# Tuning a nanobody against a bacterial sugar transport protein

The target was the glucose-subfamily IIA component of the phosphotransferase system (PTS) from Holdemania. Proteins of this family relay a phosphoryl group during sugar uptake. The site combined a hydrophobic surface rich in methionine, leucine and phenylalanine with a pair of histidines and several acidic side chains.

Target sequence: MFNLLKKKETEPTVLAPCDGRIVPLEQVKDATFSQKMMGDGFAVMPAGEYIVAPFKGTVLMVFPTLHAIGLRAEDGLEFLIHIGMDTVNEKGKGFECFVREGDKIKPGTTLIHFDREALQAKGYDMTIPCVITNGTEFSITRLITAENAKAGKTSVLTYSQNRG

Starting nanobody: QVQLQESGGGLVQAGGSLRLSCAASGTSLRFKLMGWYRQAPGKEREFVATIARNQRTLYADSVKGRFTISRDNAKNTVYLQMNSLKPEDTAVYYCAVYLTISSRYGYWGQGTQVTVSS

Co-folded model of the target and the binder:
């Protein structure tokens, strides 16, 4: 049986959840994210208007205002995607969610549409922090920045489970 | 539909200590910050301290080194240990649950009075 060899040959990965530029989390202007209060990760400066599933797993939580979504990978990694800064203030206007809590997802499953141009026209910073929220159990092993990541396709980070 | 219950306020002499607690109920606090704000008479409500589910903390400069925030995720409870209290720490202390520090969108407790006498 090949289970041990699979673990050594492939580290689990997180794909880009949105088209755009992948930047370090420290570039996010909100201290909640830039100081890693919610966890370590990356941010997307979006070129697209869709959030897609970055891995196989389940939906943990859809925020009522639709601007953020929490996911769990099959290995137990918990992941938060927060669309823009202060966009909670739109109370869901400009967002449409295609999934519900408990839904199974696979890489590329459409999660949320956001009207990026309309939100930018209102003055919102549309940077998208994406963070691992259970960093006591999982650590980032590699972060891959990119200028033109493709949603559901481009690998952004690899991680490992902490020995505990 | 988060309900917050604060406790631990009271009267204390300058230099003394108090420990505040706040239990949250009613919904999951996954992906949310818990923290404390305070409001002195005639002043605006100000940030004191916050803690995330991953135990990372952030403090207002005025309380760094004197106050310690902690969080019990299993009980959805946040604590504020306040040491070396000063009369200027006198305020109503409010527990809060929110997504980001800069957002005013969140849930607030009714507050607990802390009075520091000189």
């Amino acid at each position: 049986m090949f289970n041990l060899l699979k673990k050594k040959e492939t580290e689990p990965t997180v794909l880009a959840p949105c088209d755009g530029r992948i930047v370090p989390l420290e570039q996010v202007k909100d201290a909640t994210f830039s100081q890693k209060m919610m966890g370590d990760g990356f941010a997307v400066m979006p070129a697209g208007e869709y959030i897609v599933a970055p891995f196989k797993g389940t939906v943990l939580m859809v925020f009522p205002t639709l601007h953020a979504i929490g996911l769990r990978a099959e290995d137990g990694l918990e992941f938060l995607i927060h669309i823009g800064m202060d966009t909670v203030n739109e109370k869901g206007k400009g967002f449409e969610c295609f999934v519900r809590e408990g839904d199974k997802i696979k890489p590329g499953t459409t999660l949320i549409h956001f009207d990026r141009e309309a939100l930018q026209a209102k003055g919102y910073d549309m940077t998208i922090p994406c963070v691992i929220t259970n960093g006591t159990e999982f650590s980032i092993t590699r972060l891959i920045t990119a200028e033109n990541a493709k949603a559901g396709k481009t690998s952004v980070l690899t991680y490992s489970q902490n020995r505990g | 539909q988060v309900q917050l219950q604060e406790s631990g306020g009271g009267l204390v002499q300058a230099g003394g200590s108090l420990r505040l607690s706040c239990a949250a109920s009613g919904t999951s606090l996954r992906f949310k910050l818990m923290g404390w704000y305070r409001q002195a008479p005639g002043k605006e409500r100000e940030f004191v301290a916050t803690i995330a589910r991953n135990q990372r903390t952030l403090y207002a400069d005025s309380v760094k080194g004197r106050f310690t925030i902690s969080r019990d995720n299993a009980k959805n409870t946040v604590y504020l240990q306040m040491n070396s209290l000063k009369p200027e720490d006198t305020a109503v202390y409010y527990c809060a649950v929110y997504l980001t520090i800069s957002s005013r969108y969140g849930y607030w407790g009714q507050g607990t009075q802390v009075t520091v006498s000189s």

Residues are numbered sequentially along each chain, not by an antibody scheme. Of the nanobody's three binding loops, CDR1 initially lay against the target's Met61 and Phe63, CDR2 gathered around its Met37, and CDR3 reached its His67 and His82.

Every structure and every effect on binding described here was computed, not measured. Each variant was compared with the parent sequence, meaning the best design up to that point.

## 1. L58R

Relative to the parent sequence, predicted binding deteriorated sharply with L58R. Leu58 in CDR2 had rested against the target's Met37, and with arginine there, the nanobody could not be placed reliably. A charged group was probably a poor substitute for leucine beside a greasy methionine, and Leu58 stayed.

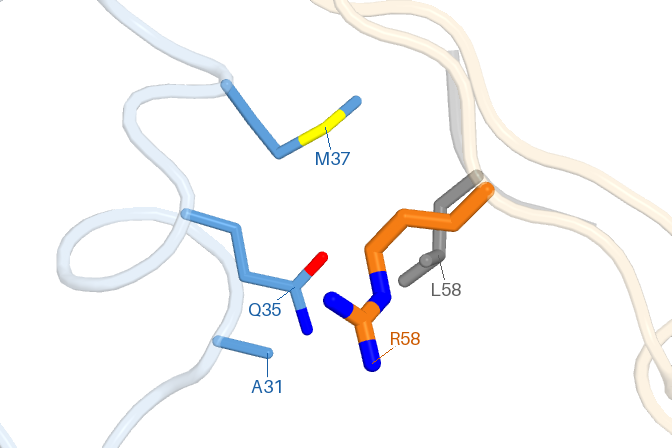
L58R overlaid on the parent's pose near Ala31, Gln35 and Met37, with the old side chain gray, the new one orange and target residues blue. Throughout, dashed lines are the polar contacts of just the one model drawn; the text goes by what most predictions agree on, which may be fewer bonds.

## 2. S103L

The bottom line on S103L was poorer predicted binding, so it was dropped. Ser103 in CDR3 had only grazed the target's Asp86 and Val88. The variant gave no trustworthy structure, but leucine may have been too bulky or too nonpolar for this spot.

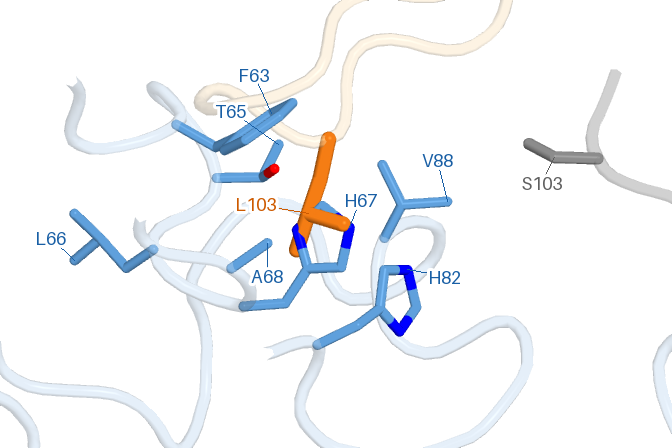
S103L overlaid on the parent's pose near the target's His67, His82 and Val88.

## 3. T57A

The T57A variant was a keeper, predicted to bind better, and became the parent sequence. Threonine and alanine at this CDR2 position both made only glancing contact with the target's Met37, so the contacts did not explain the gain.

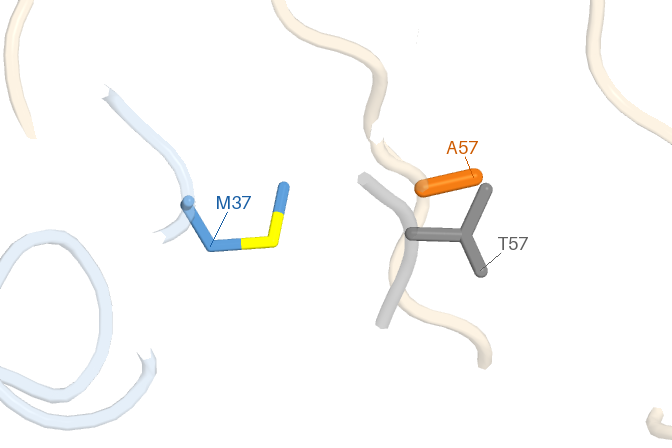
T57A beside the target's Met37.

## 4. S28D

Variant S28D had a computed affinity similar to that of the parent sequence and was not kept. In CDR1, Ser28 had brushed the target's Met61, and aspartate settled more fully against it. Meanwhile, the binder's Arg30 lost its salt bridge to the target's Glu78, so the two effects may have cancelled.

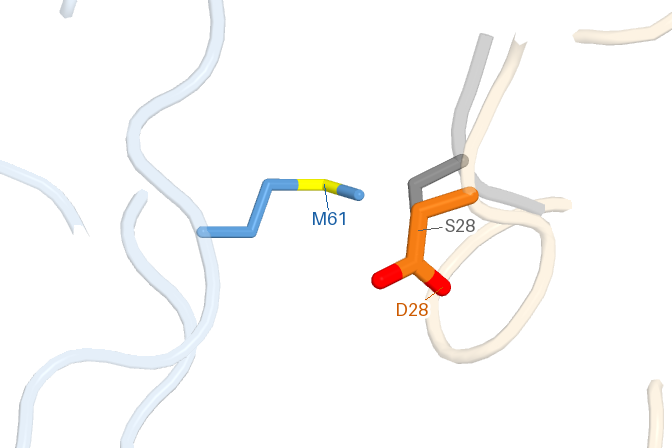
S28D beside the target's Met61.

## 5. Y105G

With Y105G in place, predicted binding stayed about level. Tyr105 in CDR3 had lain against the target's Val88, Asn89 and Lys91, whereas glycine only skimmed the first two. Losing a whole aromatic ring so cheaply suggested that these contacts contributed little. The parent sequence retained its tyrosine.

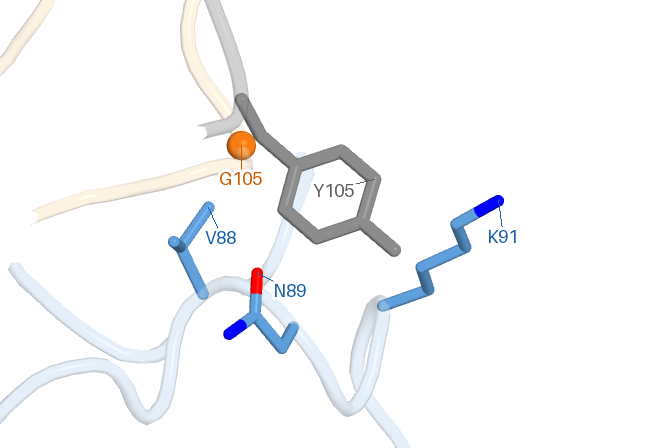
Y105G with the target's Val88, Asn89 and Lys91.

## 6. F31L and R56W

For F31L with R56W, modelled binding deteriorated greatly, and neither change was kept. Phe31 in CDR1 had nestled among the target's Leu60, Met61, Phe63, Gly70, Leu80 and Thr133. Arg56 in CDR2 had leaned on the target's Met37 and hydrogen-bonded to the backbone of its Gln35.

No dependable complex emerged. Leucine may have underfilled the hydrophobic patch, or the rigid tryptophan may have failed to reproduce arginine's reach, but the two effects could not be separated.

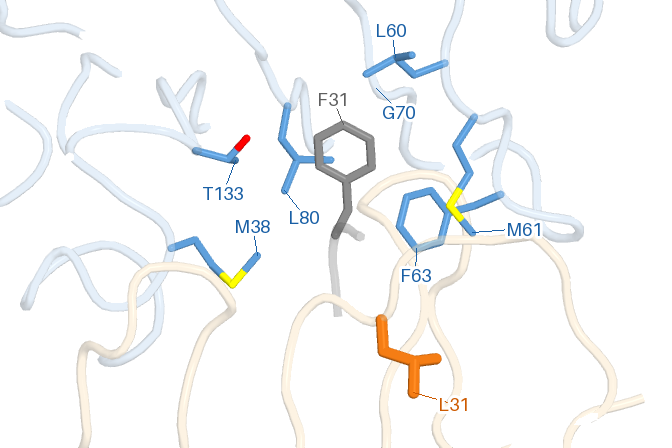
F31L overlaid on the parent's pose among the target's Leu60, Met61, Phe63 and Leu80.

## 7. L33G

The verdict on L33G was much poorer predicted binding, and Leu33 stayed. This CDR1 leucine had sat against the target's Met38, and without it the nanobody's placement became uncertain. Glycine probably gave up useful hydrophobic contact and may also have loosened the loop.

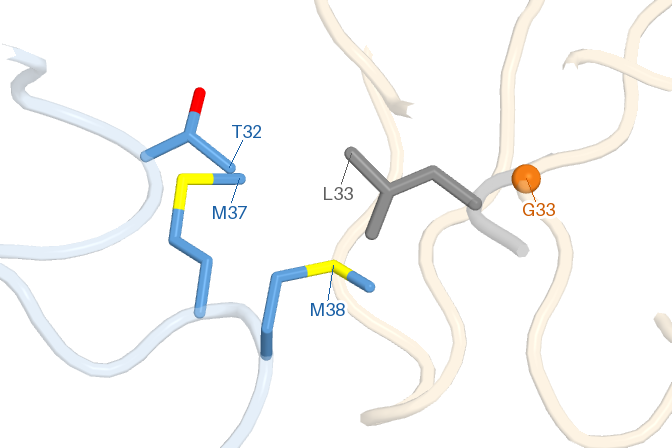
L33G with the target's Thr32, Met37 and Met38.

## 8. A57P

The A57P variant was one to drop, expected to bind far worse. The binder's Ala57 had scarcely met the target's Met37, so lost contact was an unlikely cause. The variant had no convincing binding geometry, perhaps because proline, which restricts the backbone and lacks an amide hydrogen, distorted CDR2.

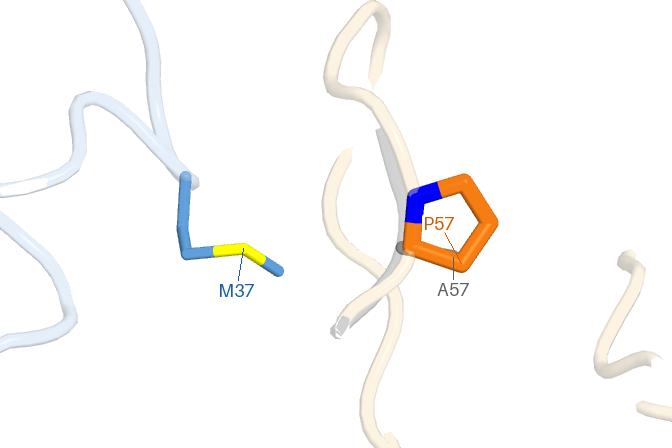
A57P overlaid on the parent's pose beside the target's Met37.

## 9. R30Q and F31Y

The variant combining R30Q and F31Y had a far lower predicted affinity and was discarded. In CDR1, Arg30 had formed a salt bridge with the target's Glu78, though close to its like-charged Arg72. The binder's Phe31 had occupied the hydrophobic patch around the target's Leu60 and Leu80.

The new complex was too uncertain to interpret. Glutamine cannot form a salt bridge, and tyrosine may have pushed a hydroxyl into nonpolar surroundings. Either or both could have been responsible.

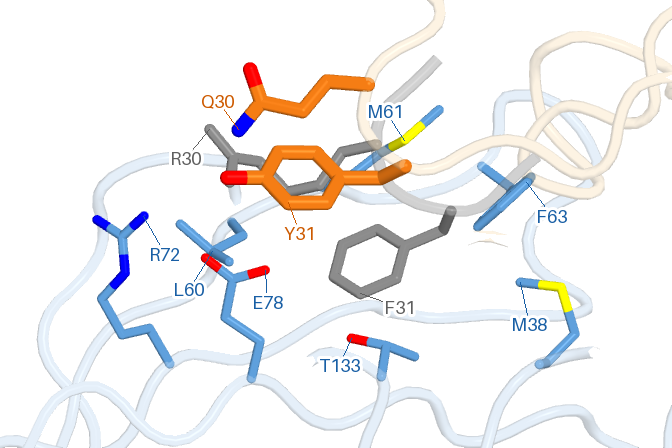
R30Q and F31Y overlaid on the parent's pose near the target's Leu60, Phe63, Arg72 and Glu78.

## 10. N54G

With N54G in place, computed binding fell, so asparagine remained. Asn54 in CDR2 had lightly touched the target's Met37, Met38, Gly39 and Thr133, while glycine made no lasting contact. Those light touches may have mattered, or glycine may have made the loop too flexible.

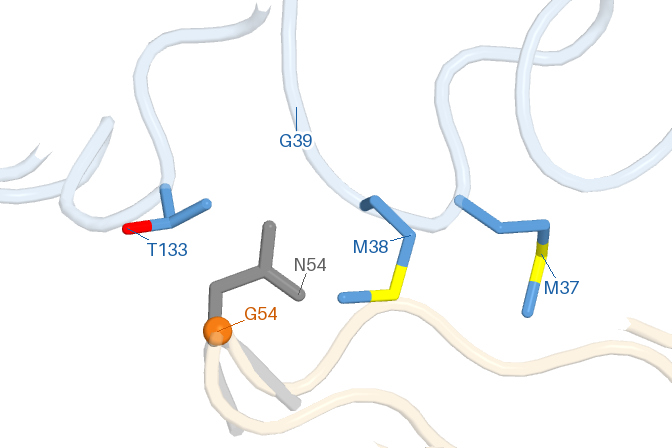
N54G with the target's Met37, Met38, Gly39 and Thr133.

## 11. K32Y

Relative to the parent sequence, predicted binding improved with K32Y. Lys32 in CDR1 had only skirted the target's Met38, Met61 and Phe63, but tyrosine pressed against the last two. A broad aromatic ring probably suited this nonpolar surface better than a flexible, charged chain. K32Y joined T57A in the parent sequence.

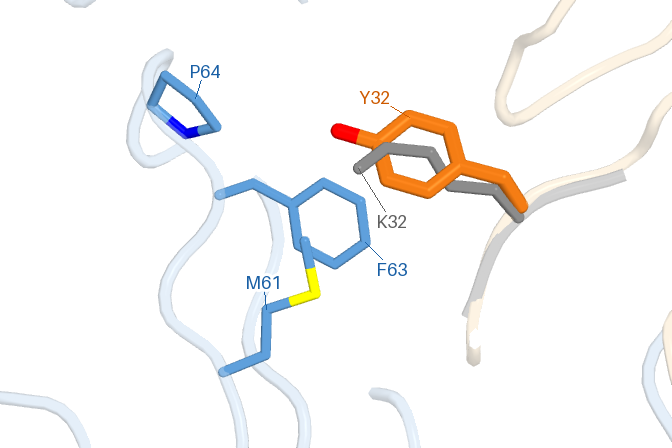
K32Y with the target's Met61, Phe63 and Pro64.

## 12. S102Y

The upshot of S102Y was essentially unaffected binding in the prediction, and it was not adopted. Ser102 in CDR3 had hydrogen-bonded to the target's Asp30, whereas tyrosine found no consistent partner. That bond seemed dispensable, possibly because water could satisfy the same groups.

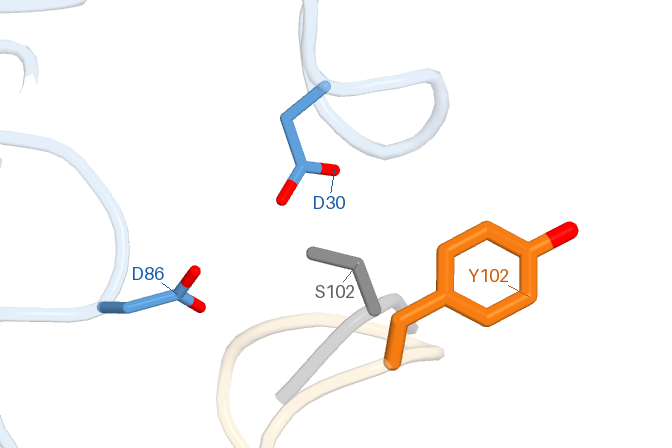
S102Y with the target's Asp30 and Asp86.

## 13. R53N

The R53N variant brought no clear gain or loss in modelled binding, so Arg53 stayed. This CDR2 arginine had formed a salt bridge with the target's Glu78, and asparagine held no stable contact. The binder's Leu99 also lost its packing against the target's His67 and His82. The contacts did not explain why these losses cost so little.

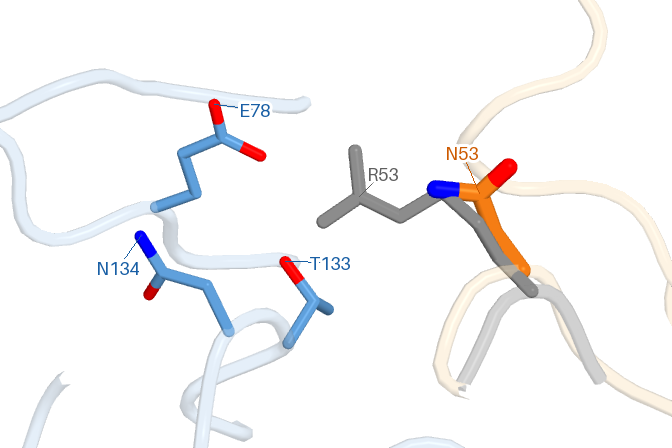
R53N with the target's Glu78, Thr133 and Asn134.

## 14. L99R

Variant L99R had a much lower computed affinity than the parent sequence and was rejected. Leu99 in CDR3 had fitted against the target's Phe63, His67 and His82. Arginine kept the Phe63 contact and hydrogen-bonded to His67, but no longer engaged His82. The cost of fitting a long, charged side chain here probably outweighed the new bond.

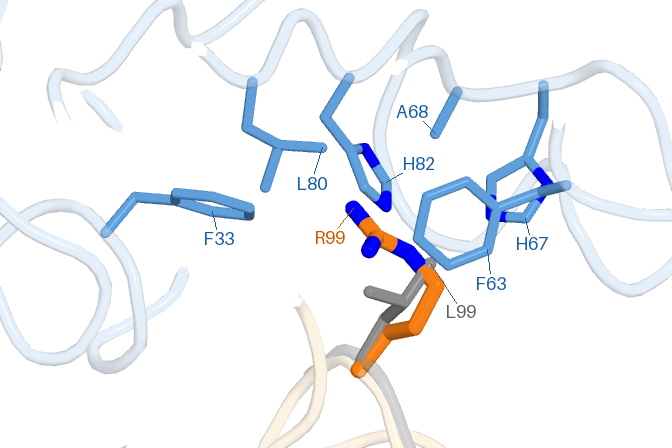
L99R with the target's Phe63, His67 and His82.

## 15. S102T

With S102T in place, expected binding held roughly level, and serine was retained. The hydrogen bond from this CDR3 position moved from the target's Asp30 to its Asp86. Trading one acidic partner for another appeared neutral, consistent with the position's earlier tolerance of tyrosine.

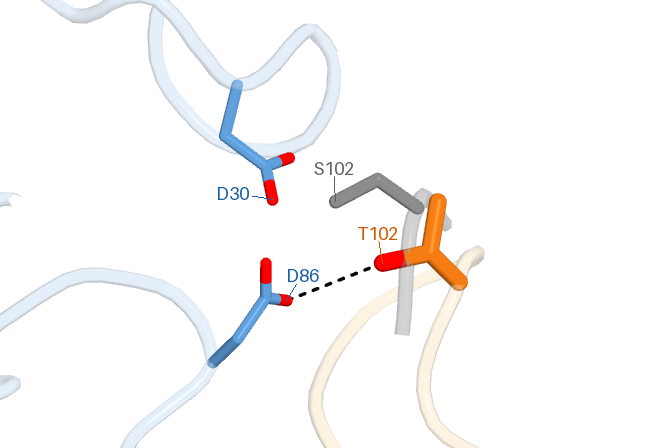
S102T with the target's Asp30 and Asp86.

## 16. I101V

For I101V, predicted binding remained much as in the parent sequence, which kept isoleucine. Both residues at this CDR3 position hydrogen-bonded to the target's Thr32 through their own backbone. That likely explained why trimming the side chain made little difference.

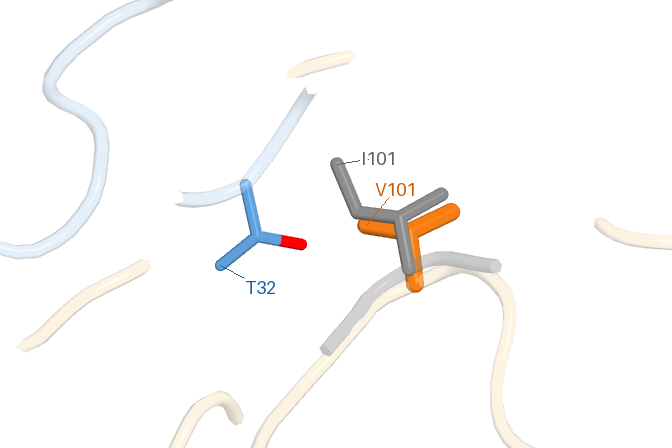
I101V beside the target's Thr32.

## 17. A52G and L99N

The bottom line on A52G with L99N was greatly improved predicted binding, and both entered the parent sequence. In CDR3, Leu99 had made nonpolar contact with the target's Phe63, His67 and His82. Asn99 instead hydrogen-bonded to both histidines, a task well suited to a compact, neutral amide.

In CDR2, Ala52 had rested on the target's Met37, while Gly52 only brushed that residue and the neighboring Met38. The binder's Arg53 gained a backbone-to-backbone hydrogen bond with the target's Met37, plus packing against its Met38 and Thr133. Removing a methyl group may have let the loop settle closer. Neither change was tried alone, so the credit belonged to the pair.

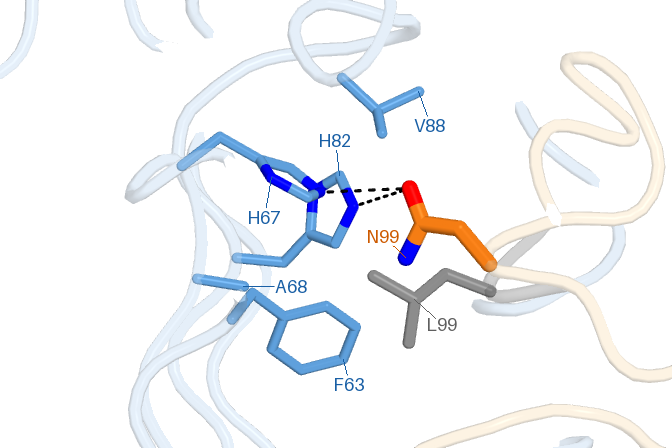
L99N with the target's Phe63, His67 and His82.

## 18. L33I and R53Y

The variant with L33I and R53Y was dropped, being predicted to bind far worse. Leu33 in CDR1 had been tucked against the target's Thr32, Met37 and Met38. Arg53 in CDR2 had combined its newly gained contacts with a salt bridge to the target's Glu78 and a hydrogen bond to its Thr133.

The variant could not be positioned with confidence. Isoleucine branches closer to the backbone and may have fitted badly, while tyrosine lacks arginine's charge. Their separate contributions remained unknown.

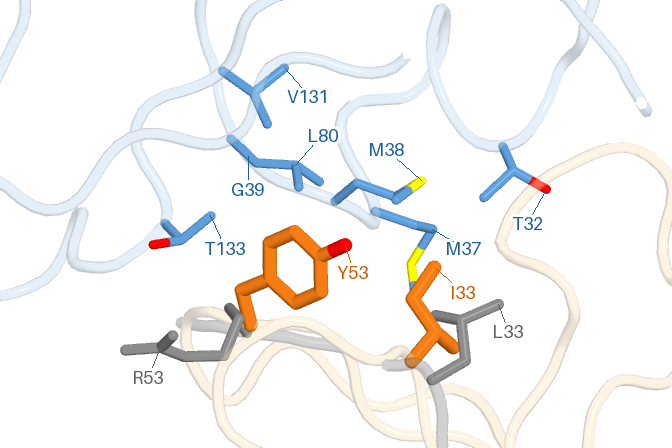
L33I and R53Y with the target's Thr32, Met37, Met38 and Thr133.

## The final design

The best design carried K32Y, A52G, T57A and L99N. It was predicted to bind far better than the starting nanobody, and its interface was modelled with confidence.

Final sequence: QVQLQESGGGLVQAGGSLRLSCAASGTSLRFYLMGWYRQAPGKEREFVATIGRNQRALYADSVKGRFTISRDNAKNTVYLQMNSLKPEDTAVYYCAVYNTISSRYGYWGQGTQVTVSS

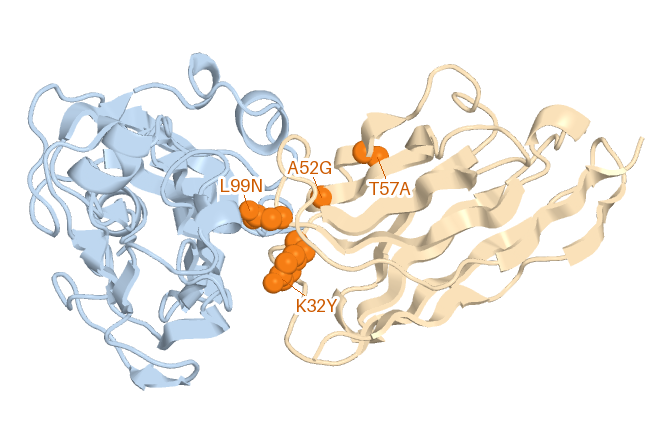
The whole final complex, with the target pale blue, the binder pale orange and side chains that differ from the start as orange spheres.

## What this target wants from a binder

The predictions favored hydrophobic side chains over the target's nonpolar surfaces. The binder's aromatic Phe31 and Tyr32 covered the patch around the target's Met61 and Phe63, while its Leu33 and Leu58 covered the target's Met37 and Met38 region.

Opposite the target's His67 and His82, they favored a small, neutral hydrogen-bonding residue, the binder's Asn99, in combination with Gly52. In that setting, the binder's Arg53 linked the target's methionines to its Glu78 and Thr133, although it had been replaceable earlier. Alanine was preferred at binder position 57, while positions 28, 101, 102 and 105 tolerated the changes tried without benefiting.

The predictions argued against arginine at binder positions 58 and 99, glycine at 33 and 54, proline at 57 and leucine at 103. Replacing Phe31, or disturbing Leu33 and Arg53 together, also looked risky, though that evidence came only from paired changes.